# Reshaping a nanobody against thioredoxin

Our target is a thioredoxin from Planctomycetales, one of a family of small redox proteins.

Target sequence: MNAINVNGTNFKEQVELANGPVLVDFWAPWCGPCRAMTGVVDEVAEAMDGQARVVKANVDETGSAAARYGIQAIPAFLVLEGGEVKERLTGVVTRETILDALRAHLSS

Starting nanobody: QVQLQESGGGLVQAGGSLRLSCAASGSISSIYSMTWYRQAPGKQREWVATMWRGGSTYYASSVEGRFTLSRDNAKNTVYLQMNSLKPEDTAVYYCNLWDEYGQYWGQGTQVTVSS

Backbone model:
């Protein structure tokens, strides 16, 4: 399953009100390093299918969400659960780094 | 090295307006965002507004509808138009810029709104 695209109209429902952990990839089309991460994020979404939700949030389309979570540089990745930040990764990171961050917060 | 210079602060009566400027100079690469923060005495610094490189703008709820961001890309300058000012808007306003290499802060400009 590929990562789900979110915007300002569905961010709360898809991310903040989701049951279980959510990985949020904050990105933009004008961000070269962000575009290079697309394949990695889709691989994480496939690996975590059924365990954690993976979403992509274009900072130009997500309303105030990036600002509410203190995102001022991209790419940035948050692991959220119940609207609380559990992990914060800034910059280009490996697939394993993202997977480890999510796996640390999977419910038993 | 990027330098940021804020200007446009001052003393104004409640209901009045000010326009802040944040001019970036130096070794500027691709700008990703420019953000205004403010800090009143004895309080934590709070986010006010952000403009992303793509042109989108976002505002804190306390200022939305009263404050407007704009930019002049030829001058690497972002403006904050502040209308309907209230005494609680009194603070030092700081400009923050992120580029692909990191972030930079200005030294701030004082805004004082008298009742």
């Amino acid at each position: 399953m590929n990562a789900i695209n979110v915007n300002g109209t569905n961010f709360k429902e898809q991310v903040e009100l989701a049951n279980g952990p959510v990985l949020v990839d904050f990105w933009a089309p004008w961000c070269g390093p962000c575009r290079a991460m697309t394949g990695v994020v889709d691989e994480v979404a496939e690996a975590m299918d059924g365990q954690a939700r993976v979403v992509k949030a274009n900072v130009d389309e997500t309303g105030s969400a990036a600002a509410r979570y203190g995102i001022q540089a991209i790419p940035a990745f948050l692991v959220l659960e119940g609207g609380e930040v559990k992990e914060r990764l800034t910059g280009v990171v490996t697939r394993e780094t993202i997977l480890d961050a999510l796996r640390a917060h999977l419910s038993s | 090295q990027v330098q940021l210079q804020e200007s446009g602060g001052g003393l104004v009566q409640a209901g009045g307006s000010l326009r802040l400027s944040c001019a970036a100079s130096g070794s500027i690469s691709s700008i990703y965002s420019m953000t205004w923060y403010r800090q009143a005495p004895g309080k934590q610094r709070e986010w006010v507004a952000t403009m992303w490189r793509g042109g989108s703008t976002y505002y804190a709820s306390s200022v939305e509808g009263r404050f407007t961001l704009s930019r002049d890309n030829a001058k690497n300058t972002v403006y904050l138009q502040m209308n309907s000012l209230k005494p609680e808007d009194t603070a030092v306003y700081y400009c923050n810029l992120w580029d692909e290499y990191g972030q930079y802060w200005g030294q701030g400009t004082q805004v004082t709104v008298s009742s």

The site takes in the target's loop residues Trp30, Val59, Asp60, Gly63 and Ile71 through Ile74, plus a helical stretch including Ser64 and Ala67. We number the nanobody sequentially along its chain. Every structure and every effect on binding here is computed, not measured. Each design modifies the running best, initially the starting nanobody.

## Tryptophan 52 to asparagine, glutamine 103 to aspartate

The binder's Trp52, in CDR2, rests against the target's Trp30, Val59, Ile71, Gln72 and Ile74. Gln103, in CDR3, has no lasting contact. This variant is predicted to bind less favorably than the running best, and no reliable pose emerges. Asparagine probably cannot cover that largely hydrophobic patch, though either mutation could contribute.

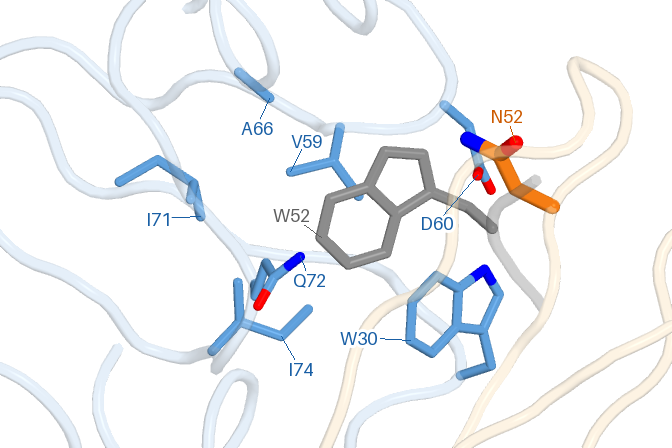
Tryptophan 52 to asparagine near the target's Trp30, Val59 and Ile74, with the old side chain gray, the new orange and target residues blue. Dashes in these pictures mark polar contacts in a single prediction; only those that persist from model to model count as bonds in the text.

## Tyrosine 58 to arginine

Tyr58, in CDR2, hydrogen-bonds to the backbone of the target's Val59 and lies against Gly63 and Ser64. Arginine is a large predicted loss for binding. The nanobody has no dependable placement, suggesting that a flexible, charged chain is a poor substitute for a flat ring here.

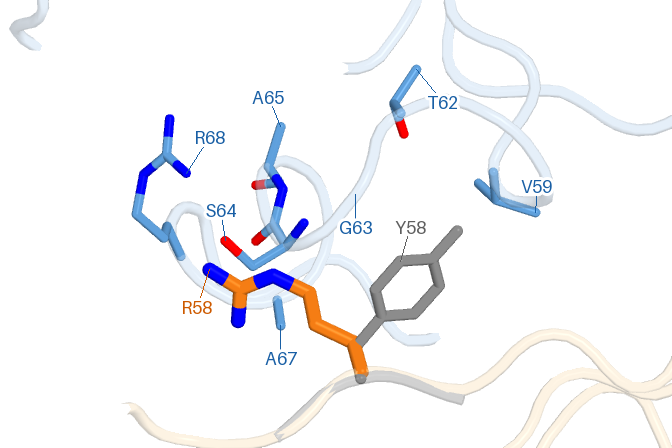
Tyrosine 58 to arginine, overlaid on the earlier pose, near the target's Val59, Gly63 and Ser64.

## Tryptophan 98 to arginine

Trp98, in CDR3, leans on the target's Gln72 and Ala73. In this binder, arginine is predicted to boost binding, so we keep it. It still touches Ala73 and hydrogen-bonds to the Gln72 backbone, while the binder's Ser33 loses its bond to that backbone. Arginine's reach may help, but a traded bond does not clearly explain the gain.

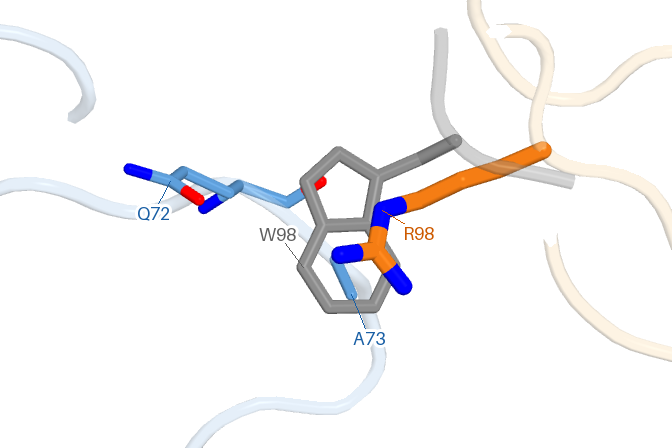
Tryptophan 98 to arginine beside the target's Gln72 and Ala73.

## Tyrosine 32 to glutamate, arginine 98 to tryptophan

Tyr32, in CDR1, now touches the target's Trp30 and Cys31, while Arg98 holds Gln72 and Ala73. This variant is a stronger predicted binder than the running best, and both mutations carry forward. Glu32 touches Trp30, Trp98 and Ser33 recover their original contacts, and Tyr58 leaves the target's Ala67. Only position 32 now differs from the start, so glutamate outperforms tyrosine there, for reasons the contacts leave unclear.

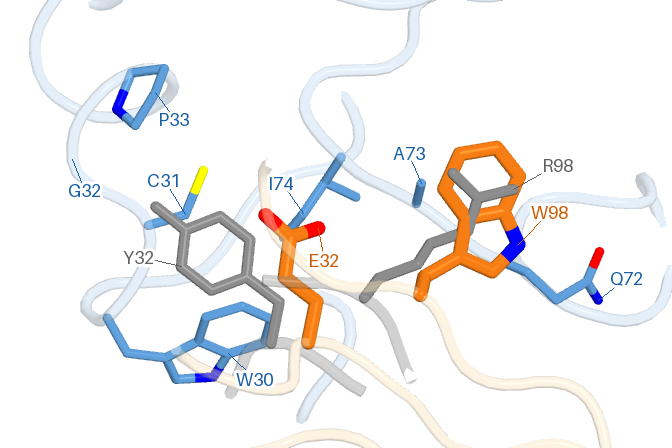
Tyrosine 32 to glutamate and arginine 98 to tryptophan, near the target's Trp30, Gln72 and Ala73.

## Tryptophan 52 to threonine, arginine 53 to leucine

Trp52 covers its patch, now including the target's Ala73. Its CDR2 neighbor Arg53 lies against the target's Trp30 and hydrogen-bonds to its backbone. The modelled variant binds far less favorably than the running best, with no settled pose. Threonine is probably too small, and leucine's side chain cannot hydrogen-bond.

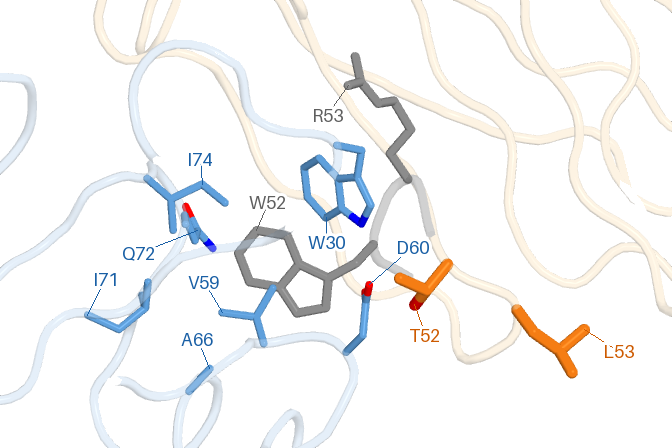
Tryptophan 52 to threonine and arginine 53 to leucine, near the target's Trp30, Val59 and Ile74.

## Arginine 53 to serine

Now Arg53, with its two holds on the target's Trp30, changes alone. Serine is a predicted loss for binding. It still touches Trp30, but the backbone bond disappears. A short, neutral side chain probably engages this spot less well than a long, positive one.

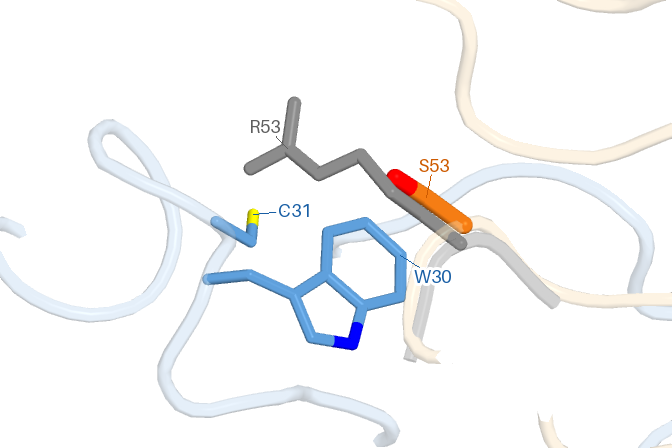
Arginine 53 to serine beside the target's Trp30 and Cys31.

## Arginine 53 to glutamine, serine 56 to tyrosine

Arg53 grips the target's Trp30, and Ser56, also in CDR2, touches and hydrogen-bonds to the target's Asp60. Together, these mutations sharply reduce predicted binding, leaving the pose uncertain. Glutamine removes a positive charge, and tyrosine may be too bulky beside Asp60.

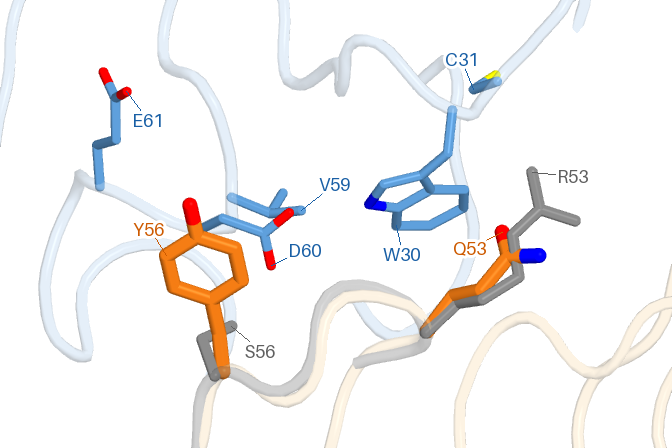
Arginine 53 to glutamine and serine 56 to tyrosine, overlaid on the earlier pose, near the target's Trp30 and Asp60.

## Serine 33 to aspartate, glycine 54 to glutamate

Ser33, in CDR1, bonds to the backbone of the target's Gln72. Gly54, in CDR2, just grazes the target's Trp30 and Asp60. The variant is expected to be a much weaker binder than the running best, and has no convincing pose. Aspartate lacks serine's hydroxyl donor, and glutamate may repel Asp60.

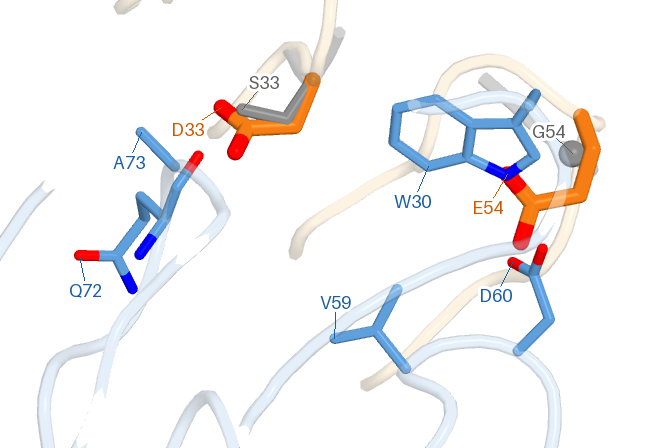
Serine 33 to aspartate and glycine 54 to glutamate, overlaid on the earlier pose, near the target's Asp60 and Gln72.

## Serine 30 to glycine, tyrosine 58 to histidine

The binder's Ser30, in CDR1, makes no regular contact, while Tyr58 meets the target's Val59, Gly63 and Ser64. In complex with the target, this variant is predicted to bind more favorably, and it becomes the running best.

Gly30 stays off the target. His58 bonds to the backbones of both Val59 and Gly63, and rests on Asp60 and Gly63. The binder's Glu32 also reaches Ala73, and its framework Trp47 reaches Ser64. A compact polar ring may suit this exposed backbone, but this pair cannot assign the credit.

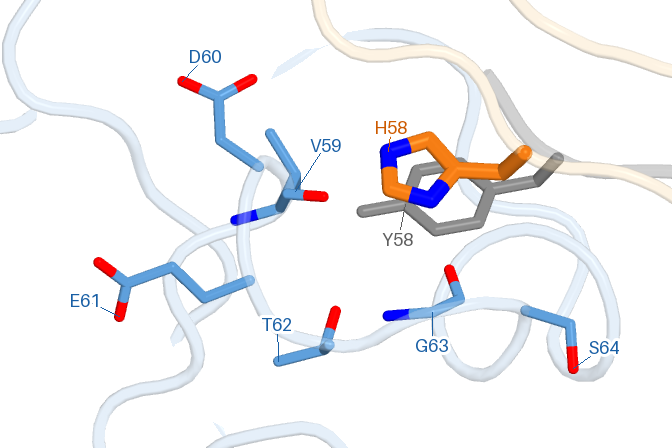
Tyrosine 58 to histidine beside the target's Val59, Asp60 and Gly63.

## Threonine 50 to leucine, tryptophan 52 to glutamate

Thr50, in CDR2, has no consistent contact, whereas Trp52 spans the target's hydrophobic patch. The pair is a major predicted loss for binding, with no trustworthy pose. Burying a charge against Val59, Ile71 and Ile74 is likely costly, though leucine may also interfere.

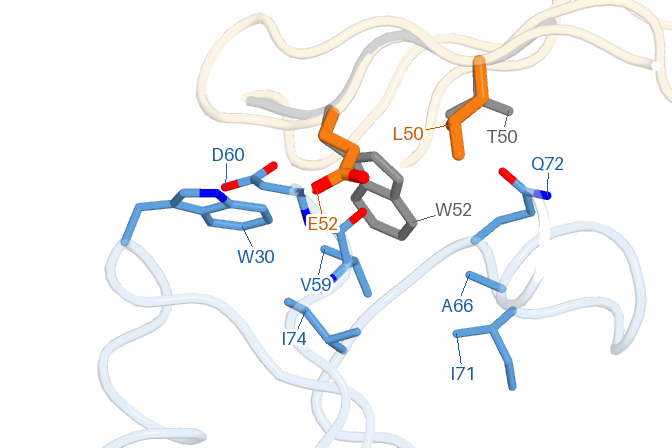
Threonine 50 to leucine and tryptophan 52 to glutamate, overlaid on the earlier pose, near the target's Val59, Ile71 and Ile74.

## Threonine 35 to isoleucine, arginine 53 to lysine

Thr35, in CDR1, brushes the target's Gln72, and Arg53 holds the target's Trp30. These mutations leave predicted binding about the same, and we keep neither. Ile35 settles against Gln72, Lys53 touches Trp30 without the backbone bond, and the binder's Glu32, Trp52 and Trp98 all leave Ala73. Lysine's length and charge may suffice, or the two mutations may offset each other.

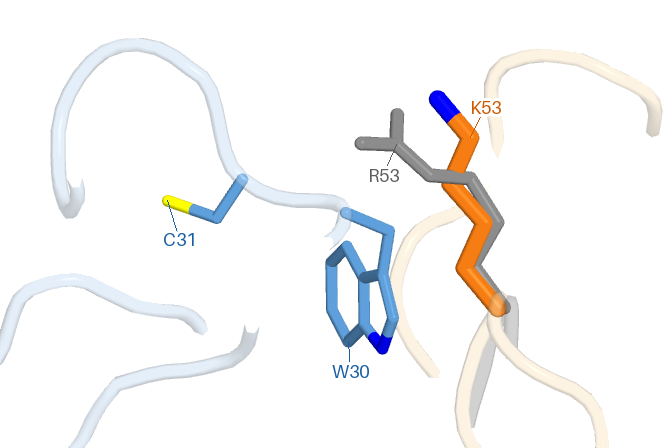
Arginine 53 to lysine beside the target's Trp30 and Cys31.

## Glutamate 32 to isoleucine

Glu32 touches the target's Trp30 and Ala73, and now bonds to the Ile74 backbone. The isoleucine variant is a stronger predicted binder, so it becomes the running best. Ile32 keeps both packing contacts without the bond, and the binder's Trp52 slips off Ala73. A medium-sized hydrocarbon probably suits these nonpolar neighbors better than a partly buried charge.

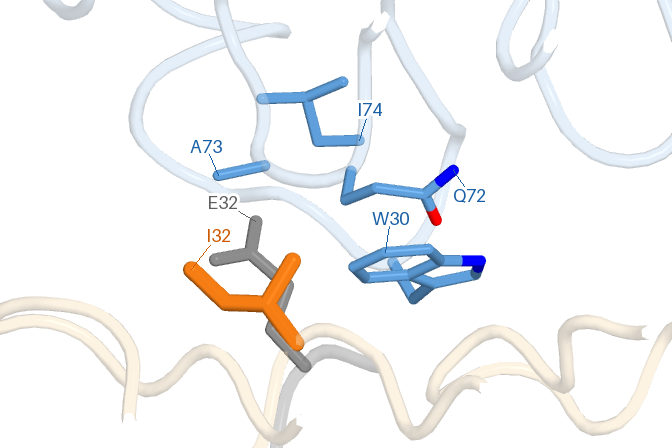
Glutamate 32 to isoleucine near the target's Trp30, Ala73 and Ile74.

## Glycine 54 to phenylalanine, tryptophan 98 to aspartate

Gly54 skims the target's Trp30, and Trp98 covers Gln72 and Ala73. This variant is expected to bind far less favorably than the running best, and it finds no clear pose. Phenylalanine may crowd the CDR2 turn, while aspartate lacks the reach of tryptophan or arginine.

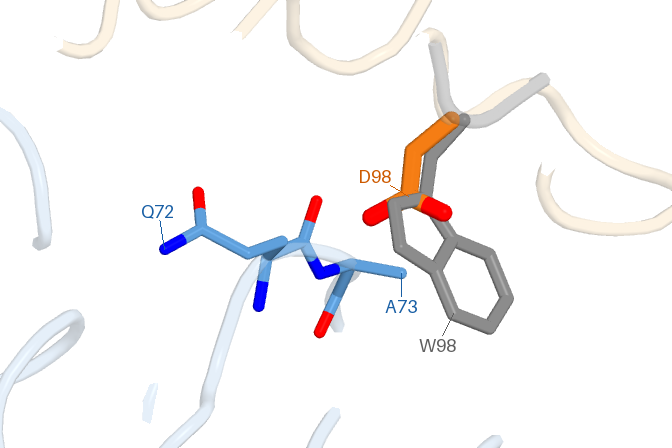
Tryptophan 98 to aspartate, overlaid on the earlier pose, beside the target's Gln72 and Ala73.

## Isoleucine 32 to alanine, tryptophan 98 to tyrosine

Ile32 touches the target's Trp30 and Ala73, and Trp98 touches Gln72 and Ala73. This pair is a large predicted loss for binding.

Ala32 only grazes Trp30 and Gln72, while Tyr98 keeps tryptophan's partners. The binder's Thr35 and Thr50 lose hydrogen bonds they had formed to Gln72, although its framework Tyr37 gains one and Trp52 regains Ala73. Thinner packing at position 32 is a plausible cause, but tyrosine may share the blame.

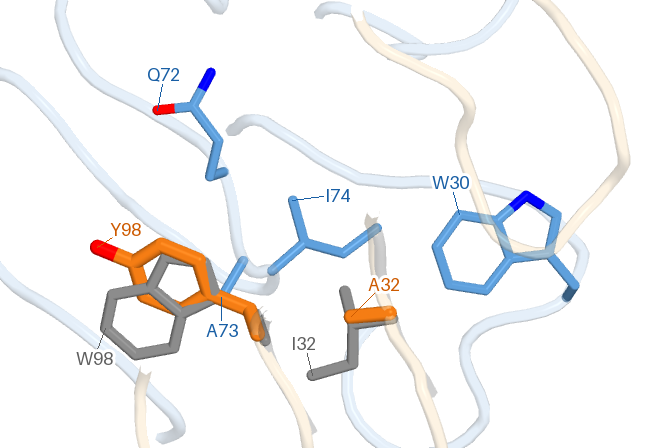
Isoleucine 32 to alanine and tryptophan 98 to tyrosine, near the target's Trp30, Gln72 and Ala73.

## Arginine 53 to alanine, glycine 54 to isoleucine

Both residues face the target's Trp30, Arg53 closely and Gly54 lightly. Changing them greatly reduces predicted binding, and the placement becomes unreliable. Alanine gives up reach and charge, and branched isoleucine may strain a turn that glycine accommodates.

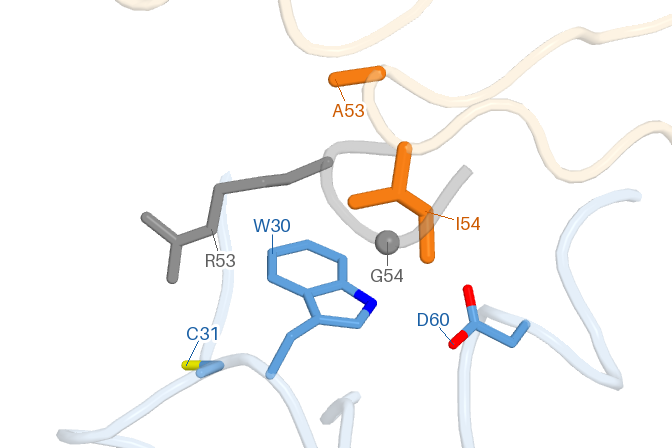
Arginine 53 to alanine and glycine 54 to isoleucine, near the target's Trp30 and Asp60.

## Histidine 58 to tyrosine

His58 bonds to the target's Val59 backbone and touches Asp60 and Gly63. The tyrosine variant is a weaker predicted binder than the running best.

Tyr58 bonds to the Val59 and Asp60 backbones and touches Gly63 and Ser64. Elsewhere, the binder's Trp47 leaves Ser64, and Tyr37 replaces Thr35 and Thr50 in bonding to Gln72. This lone mutation isolates histidine's advantage: the smaller ring may let the whole interface sit better.

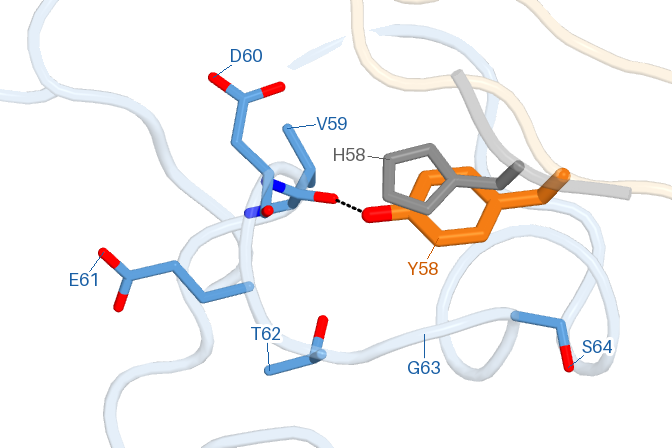
Histidine 58 to tyrosine beside the target's Val59, Asp60 and Gly63.

## Isoleucine 32 to threonine, serine 56 to glutamate

Ile32 rests on the target's Trp30 and Ala73, and Ser56 bonds to Asp60. The modelled variant binds much less favorably than the running best, without a credible pose. Threonine offers less nonpolar surface, and glutamate likely repels Asp60.

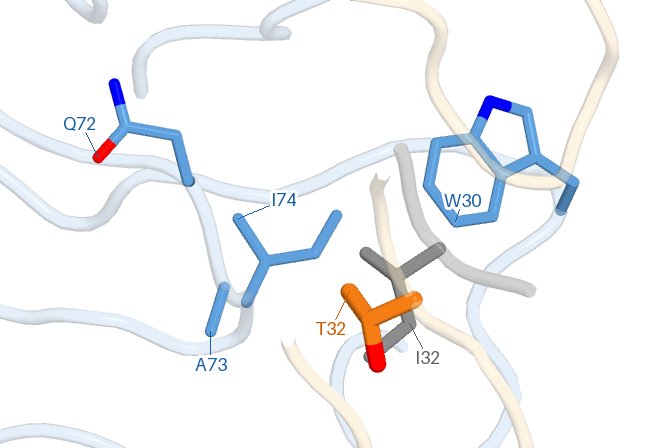
Isoleucine 32 to threonine near the target's Trp30 and Ala73.

## What this target wants

The overall best carries serine 30 to glycine, tyrosine 32 to isoleucine and tyrosine 58 to histidine. It is predicted to bind far better than the start, with a confidently modelled interface.

Final sequence: QVQLQESGGGLVQAGGSLRLSCAASGSISGIISMTWYRQAPGKQREWVATMWRGGSTHYASSVEGRFTLSRDNAKNTVYLQMNSLKPEDTAVYYCNLWDEYGQYWGQGTQVTVSS

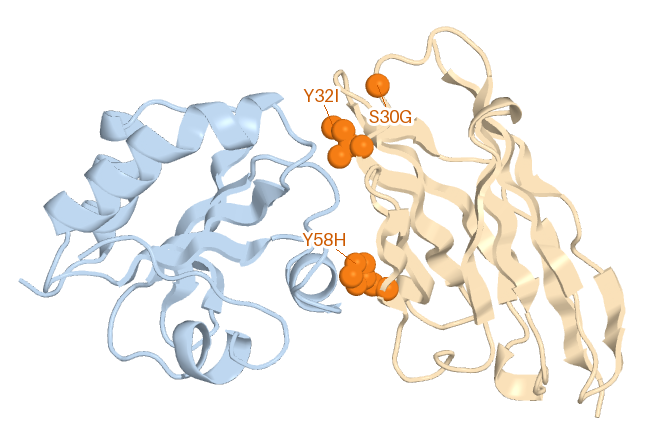
The final complex, target pale blue and binder pale orange, with side chains that differ from the start as orange spheres.

The predictions favor a nonpolar center: the binder's Trp52 over the target's Trp30, Val59, Ile71 and Ile74, and a medium-sized aliphatic residue, Ile32, against Trp30 and Ala73. They favor a long, positive side chain at binder position 53 and a large one, tryptophan or arginine, at 98.

Around that center, they favor compact hydrogen-bonding residues: Ser33, Thr35 and Thr50 toward the target's Gln72, Ser56 toward Asp60, and His58 along the Val59 backbone.

They disfavor serine at 53 and arginine at 58. On the less certain evidence of paired mutations, they also argue against replacing Trp52 with smaller polar residues, shrinking Ile32, adding bulk at 54 or 56, and placing negative charge near the target's Asp60.